Scientist: The target is the bacterial colanic acid biosynthesis acetyltransferase WcaF.

Target sequence: MEIVDTFAYPSFSLRNRLTRVLWNICCLLFFRYTPIPLHGWRSFMLRLFGAKVGKGVHVYPRVKIWGPWNLDLGDQCGIGNGAILYSQAMITIGERAIISQGSHICTGTHDYTKKENPLVTAPISIGAMAWVAAESFVHPGVTIGEGCVVGARSVVTKDLPEWTVCAGHPCKVIKERVMSGNAIAESI

Starting minibinder: SEEEKMLLRIIVMELLQKAMETGNPEYAEEALEVLEEAGIEDFGVVKEELQEFFELVEEKKNS

Co-folded model of the target and the binder:
Amino acid sequence: MEIVDTFAYPSFSLRNRLTRVLWNICCLLFFRYTPIPLHGWRSFMLRLFGAKVGKGVHVYPRVKIWGPWNLDLGDQCGIGNGAILYSQAMITIGERAIISQGSHICTGTHDYTKKENPLVTAPISIGAMAWVAAESFVHPGVTIGEGCVVGARSVVTKDLPEWTVCAGHPCKVIKERVMSGNAIAESI
Amino acid sequence: SEEEKMLLRIIVMELLQKAMETGNPEYAEEALEVLEEAGIEDFGVVKEELQEFFELVEEKKNS
Repeated sequence: MEIVDTFAYPSFSLRNRLTRVLWNICCLLFFRYTPIPLHGWRSFMLRLFGAKVGKGVHVYPRVKIWGPWNLDLGDQCGIGNGAILYSQAMITIGERAIISQGSHICTGTHDYTKKENPLVTAPISIGAMAWVAAESFVHPGVTIGEGCVVGARSVVTKDLPEWTVCAGHPCKVIKERVMSGNAIAESI
Repeated sequence: SEEEKMLLRIIVMELLQKAMETGNPEYAEEALEVLEEAGIEDFGVVKEELQEFFELVEEKKNS
């Protein structure tokens, strides 16, 4: 892995920097100020810029996205207003997962152990049925397991196991996620 | 009309794509002129993004 001196050189290629600004402009012209119900239009715009977006995905207009080409959004997932998908590396969000308002999914950091302070990126995976509650922060390289609940304003620094309720700074497992016993909603 | 504003926004994006593909910054300059006529919200922010885009196209042209 080459070490890029952050103080002397850009951390991203010229093509990437051009594409990012093109996305920012497109976002301002066609995405940011759209009516809330136009989820399909916003999904289409993300796909034009290289995102994989499943069916029934709800990405709200005020979500900030670093680069749609590094998004894989599963069916029926929801991303609330003010969330930041800081996709310098791949962000994968599973089917029916929820990223609540103001949460920051951050795939990039700087290595403070080197004088060059180089950019370091690592992908983030949020499992199906997981819920990252409001105003939480997820560190680069974290995997949040299927069905995991991350409490509001948590800071997730390490992988979290599936089907648990977690919270805090640093985020830690509190208990198992207990679902309602009424699992046969179709019969109602 | 709102239809005319939408058309102007589409034209802006086409011009920026041409600037990126060809490395010719004059397309980015033309995009700014069209954008001023488009009547968008947050024009100042979009103008700043366009100025950065122009600089990057010039950087590409000179590399």

Colleague: All structures and binding effects here are computed predictions, not measurements.

Scientist: What do the binder mutations D42G, L50I and S63Q do?

Colleague: They are predicted to strengthen binding, and this candidate becomes the baseline. In helix 3, I50 meets target I25 as leucine did, and binder M13 now reaches it too. Glycine in the loop gives up a hydrogen bond to target Y33, binder E49 loses one to target N24, and terminal residue 63 stays marginal. Those bonds seem dispensable, but no single mutation can take the credit.

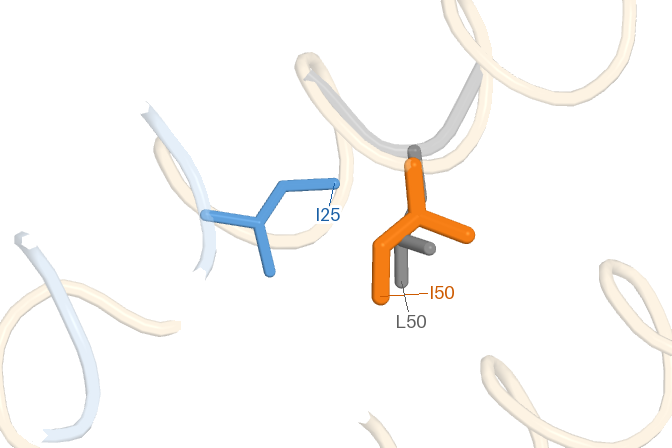
L50I beside target I25, with the old side chain gray, the new one orange and target residues blue. Throughout, dashed lines are the polar contacts of just the one model drawn; some don't hold up in repeat predictions, and the text doesn't count them.

Scientist: How about L7R, V46I, E49L and K60M?

Colleague: Computed binding goes up, so all four join the baseline. Along helix 3, L49 adds target V21 and N24 to its I25 contact, M60 reaches target L18 as well as L14, and I46 stays against target L28 and L29. Binder R7 has no lasting contact. Replacing charged side chains with nonpolar ones plausibly suits this greasy helical surface.

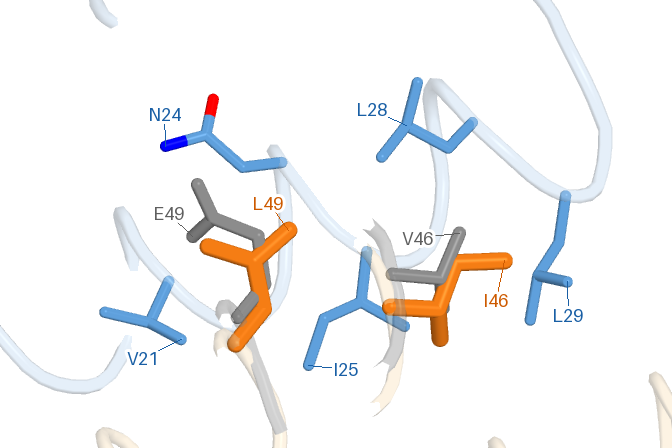
E49L and V46I with target V21, N24, I25, L28 and L29.

Scientist: And Q17L, F53Y and L56I?

Colleague: That candidate is predicted to bind far worse, so the baseline stands. In helix 3, Y53 keeps target L18 and L22 but loses V21, while I56 keeps leucine's partners. In helix 1, L17 makes no stable contact, and M13 slips off target L22 and I25. Tyrosine's hydroxyl may be unwelcome among nonpolar residues, though the mutations aren't separated here.

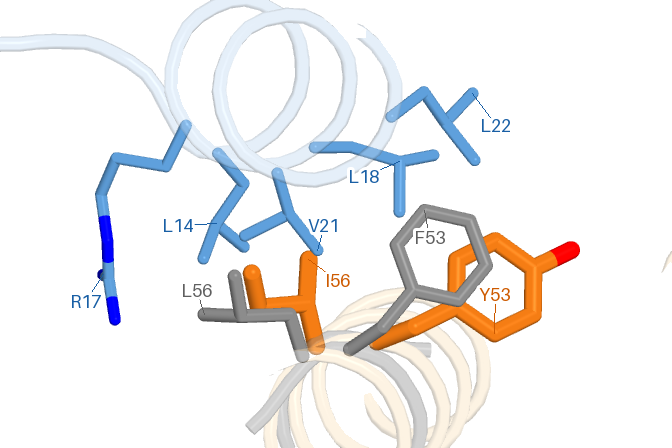
L56I and F53Y with target L14, R17, L18, V21 and L22.

Scientist: What if Q17L comes with V12I?

Colleague: It's a predicted gain, and both enter the baseline. Binder L17 now rests against target L22, where glutamine had no steady partner, and I12 holds target L29 with a larger side chain. Helix 1 seems to benefit from a broader nonpolar face.

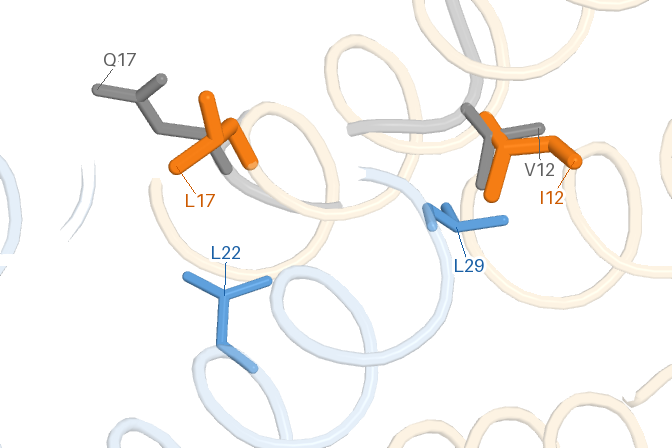
V12I and Q17L with target L22 and L29.

Scientist: What do F53Y and L56I do on that baseline?

Colleague: Computed binding drops sharply, and neither is kept. Binder Y53 again loses target V21, I56 loses target L14, and binder M13 and L16 leave target L22. This suggests the pair also drove the earlier loss, rather than Q17L.

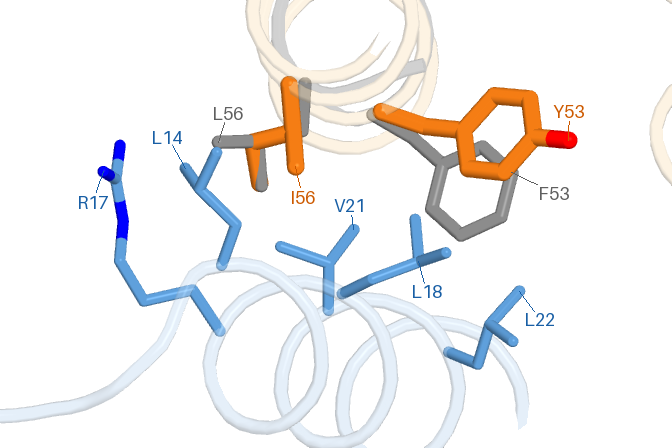
L56I and F53Y beside target L14, R17, L18, V21 and L22.

Scientist: Suppose V45A accompanies F53Y and L56I?

Colleague: The predicted loss is again large, leaving the baseline unchanged. Alanine in helix 3 only grazes target L28, which valine lay against, and the other two mutations still give up target V21 and L14.

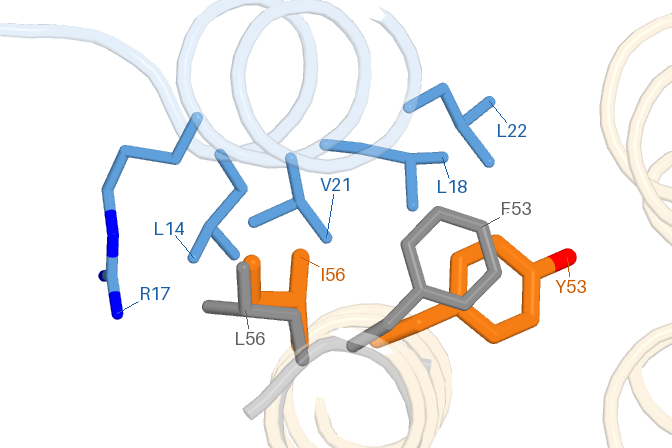
L56I and F53Y facing target L14, R17, L18, V21 and L22.

Scientist: What about M20A, E37N and F53Y?

Colleague: They are predicted to weaken binding and are dropped. Shortening binder M20 removes its contact with target R15 and most of that with L18. Binder N37, in helix 2, is off the interface, and Y53 retains phenylalanine's partners this time. Both the missing methionine and the added hydroxyl could contribute.

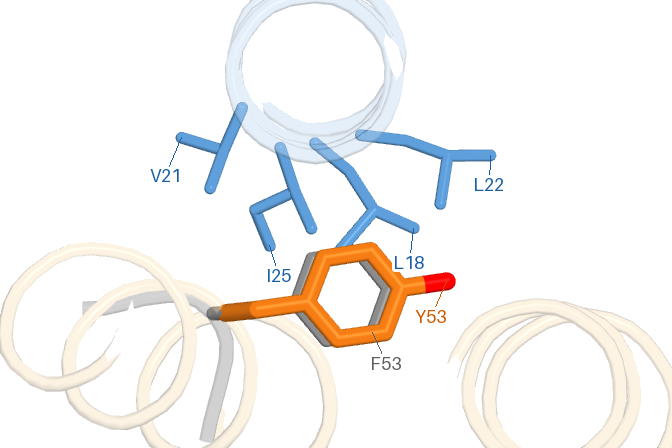
F53Y with target L18, V21, L22 and I25.

Scientist: How do I40L, Q51E and F53Y fare?

Colleague: Computed binding falls a long way, so the baseline stays. Loop residue 40 loses its faint touch on target L29, and residue 51 has no steady partner in either form. Binder Y53 loses target V21, while M13 and L16 come off target L22, so the disturbance appears to spread to helix 1.

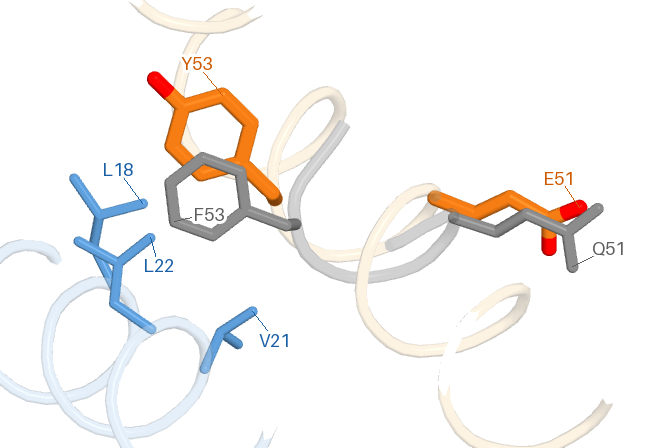
F53Y and Q51E with target L18, V21 and L22.

Scientist: And I40L with V45A and F53Y?

Colleague: This candidate is predicted to bind much worse and is set aside. Binder L40 skims target L29 much as isoleucine did, A45 scarcely reaches target L28, and Y53 lets go of target V21. Thinner nonpolar coverage is a likely cost.

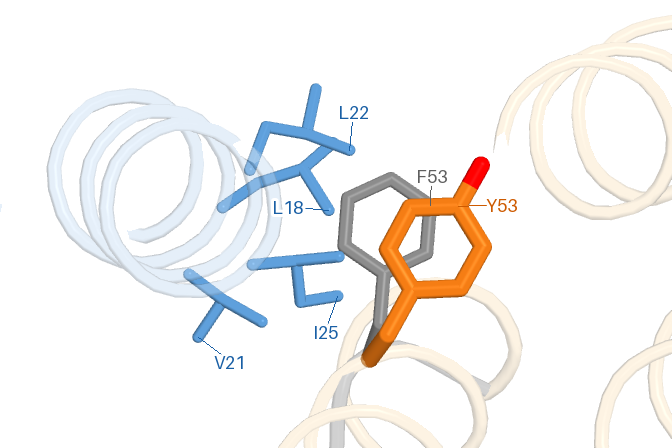
F53Y beside target L18, V21, L22 and I25.

Scientist: What about just I40L and F53Y?

Colleague: It's still a large predicted loss, and neither carries forward, so V45A isn't needed for such a drop. Target V21 loses binder residue 53, and target L22 loses binder M13 and L16. Binder L40 has no settled contact, but its different branching could affect the loop.

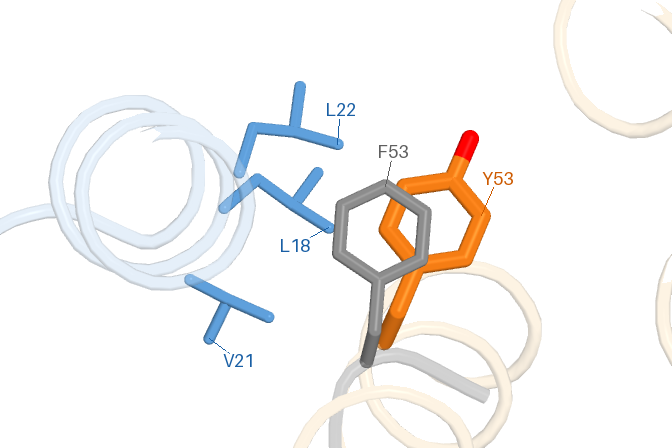
F53Y with target L18, V21 and L22.

Scientist: What happens with M6R, E41L, L49Y and E59A?

Colleague: They are predicted to weaken binding greatly, and the baseline holds. Binder R6 abandons target F30, and A59 cannot form glutamate's salt bridge to target R17. Binder L41 settles against target Y33 and Y49 adds target L28, yet these don't compensate. The lost contacts may matter more, or tyrosine may fit poorly.

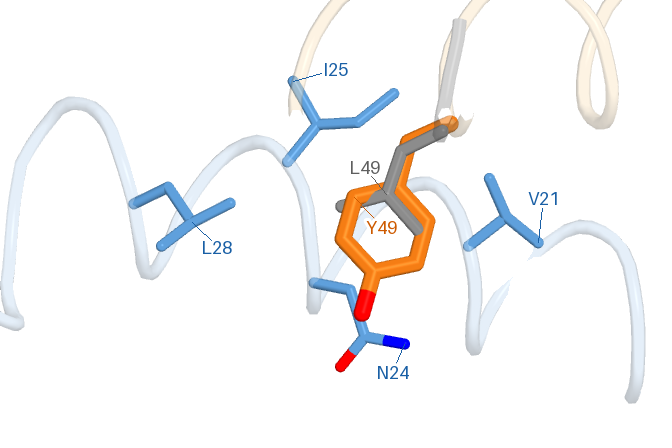
L49Y with target V21, N24, I25 and L28.

Scientist: How about R9L, I40F, I46V and I50M?

Colleague: Computed binding goes down, so none is adopted. Binder L9 still lies against target L29 and F30, but cannot make arginine's hydrogen bond to the L29 backbone, which is one plausible cause. Binder F40 finds no stable partner, V46 keeps target L28 and L29, and M50 makes fuller contact with target I25.

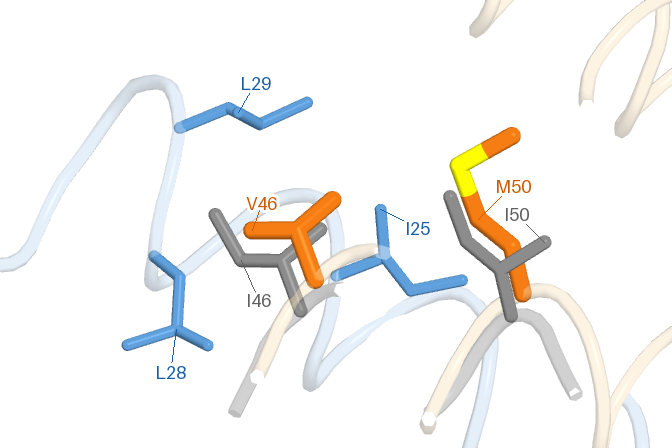
I46V and I50M with target I25, L28 and L29.

Scientist: And M20Y, G42R and F53N?

Colleague: The result is a large predicted loss, with no change of baseline. Small, polar N53 hardly reaches target L18, V21 and L22, which phenylalanine covered. Binder Y20 and R42 gain hydrogen bonds to target R15 and Y33 respectively, but those apparently cannot replace the central nonpolar contacts.

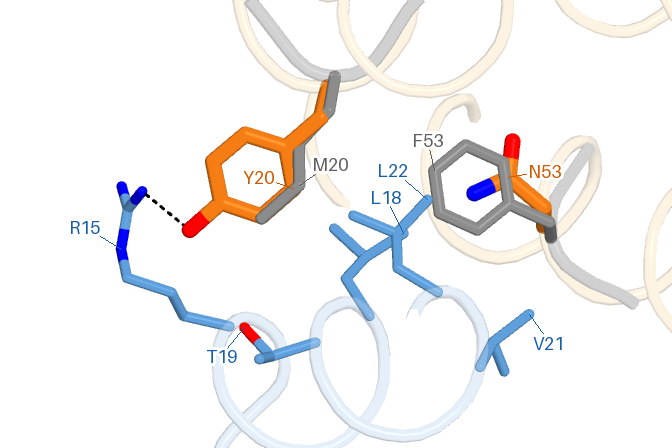
M20Y and F53N with target R15, L18, T19, V21 and L22.

Scientist: What do M13Q, L56R and N62A give?

Colleague: This candidate is predicted to bind far worse and is discarded. It has no reliable modelled placement, so only the old contacts offer clues. Binder M13 sat among target L22, C26, L29 and F30, a poor setting for polar glutamine. Binder L56 met target L14, R17 and L18, where arginine could be repelled by R17. Binder N62 had no steady partner.

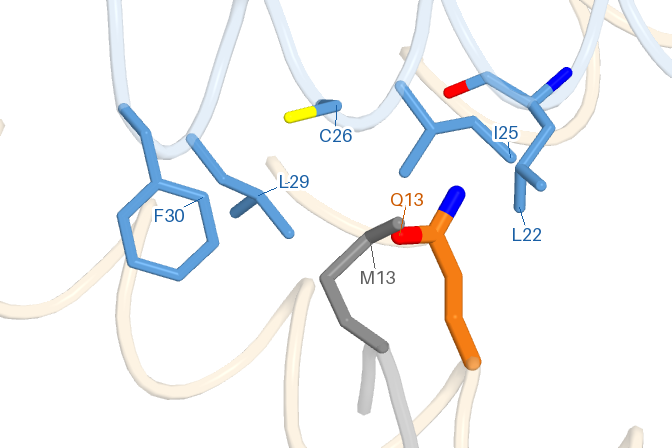
M13Q, laid onto the baseline's pose, with target L22, I25, C26, L29 and F30.

Scientist: How do M6N, V45L, I46V and Q63V compare?

Colleague: They are predicted to weaken binding, so the baseline remains. Binder N6 loses target F30, as arginine did there, which hints that methionine's nonpolar reach is useful. Binder L45 keeps target L28, V46 keeps target L28 and L29, and V63 loses only a glancing contact with target L14.

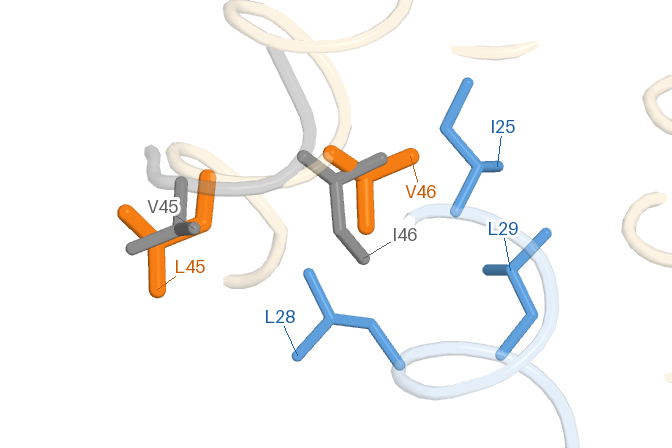
I46V and V45L with target I25, L28 and L29.

Scientist: What about E37N with F53Y?

Colleague: Computed binding goes down, and neither is kept. Binder residue 37 stays off the interface and Y53 retains target L18, V21 and L22, so the contacts don't explain it. Burying a hydroxyl may be costly, which fits every F53Y candidate, though that mutation never appears alone.

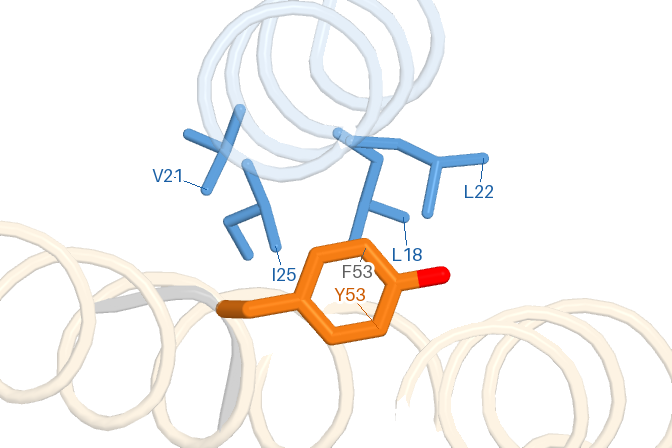
F53Y facing target L18, V21, L22 and I25.

Scientist: Which design is best overall?

Colleague: The baseline carrying L7R, V12I, Q17L, D42G, V46I, E49L, L50I, K60M and S63Q. It is predicted to bind far better than the start, with a confidently modelled interface.

Final sequence: SEEEKMRLRIIIMELLLKAMETGNPEYAEEALEVLEEAGIEGFGVIKELIQEFFELVEEMKNQ

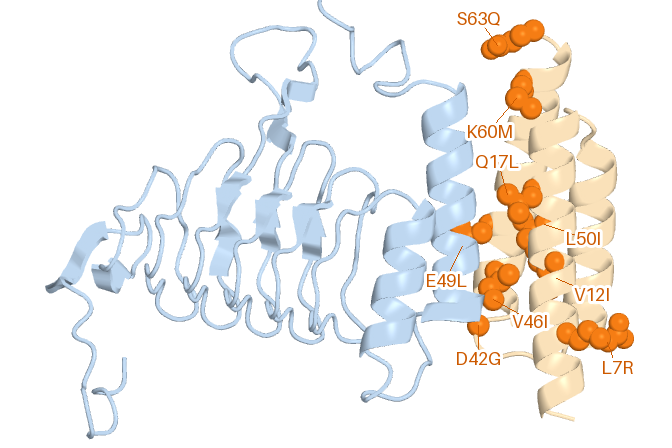
The final complex, with the target pale blue, the binder pale orange and side chains that differ from the start as orange spheres.

Scientist: So what does this target want from a binder?

Colleague: The predictions favor two helices laying a continuous nonpolar face along target L14 to F30. At its center, binder F53 covers target L18, V21 and L22, while binder M13 covers target L22, C26, L29 and F30. Around them, the favored binder side chains are leucine, isoleucine, valine or methionine, at 6, 10, 12, 16, 17 and 20 in helix 1 and at 45, 46, 49, 56 and 60 in helix 3. Toward the ends, binder R9 bonds to the backbone of target L29, and binder E59 pairs with target R17. Both look worth keeping, whereas a hydrogen bond to target Y33 looks optional.

The predictions disfavor tyrosine or asparagine at binder position 53 and, more tentatively, polar or charged residues at 6, 13 and 56. Since the mutations all come in groups, the overall preference for well-fitted nonpolar side chains is better supported than any single substitution.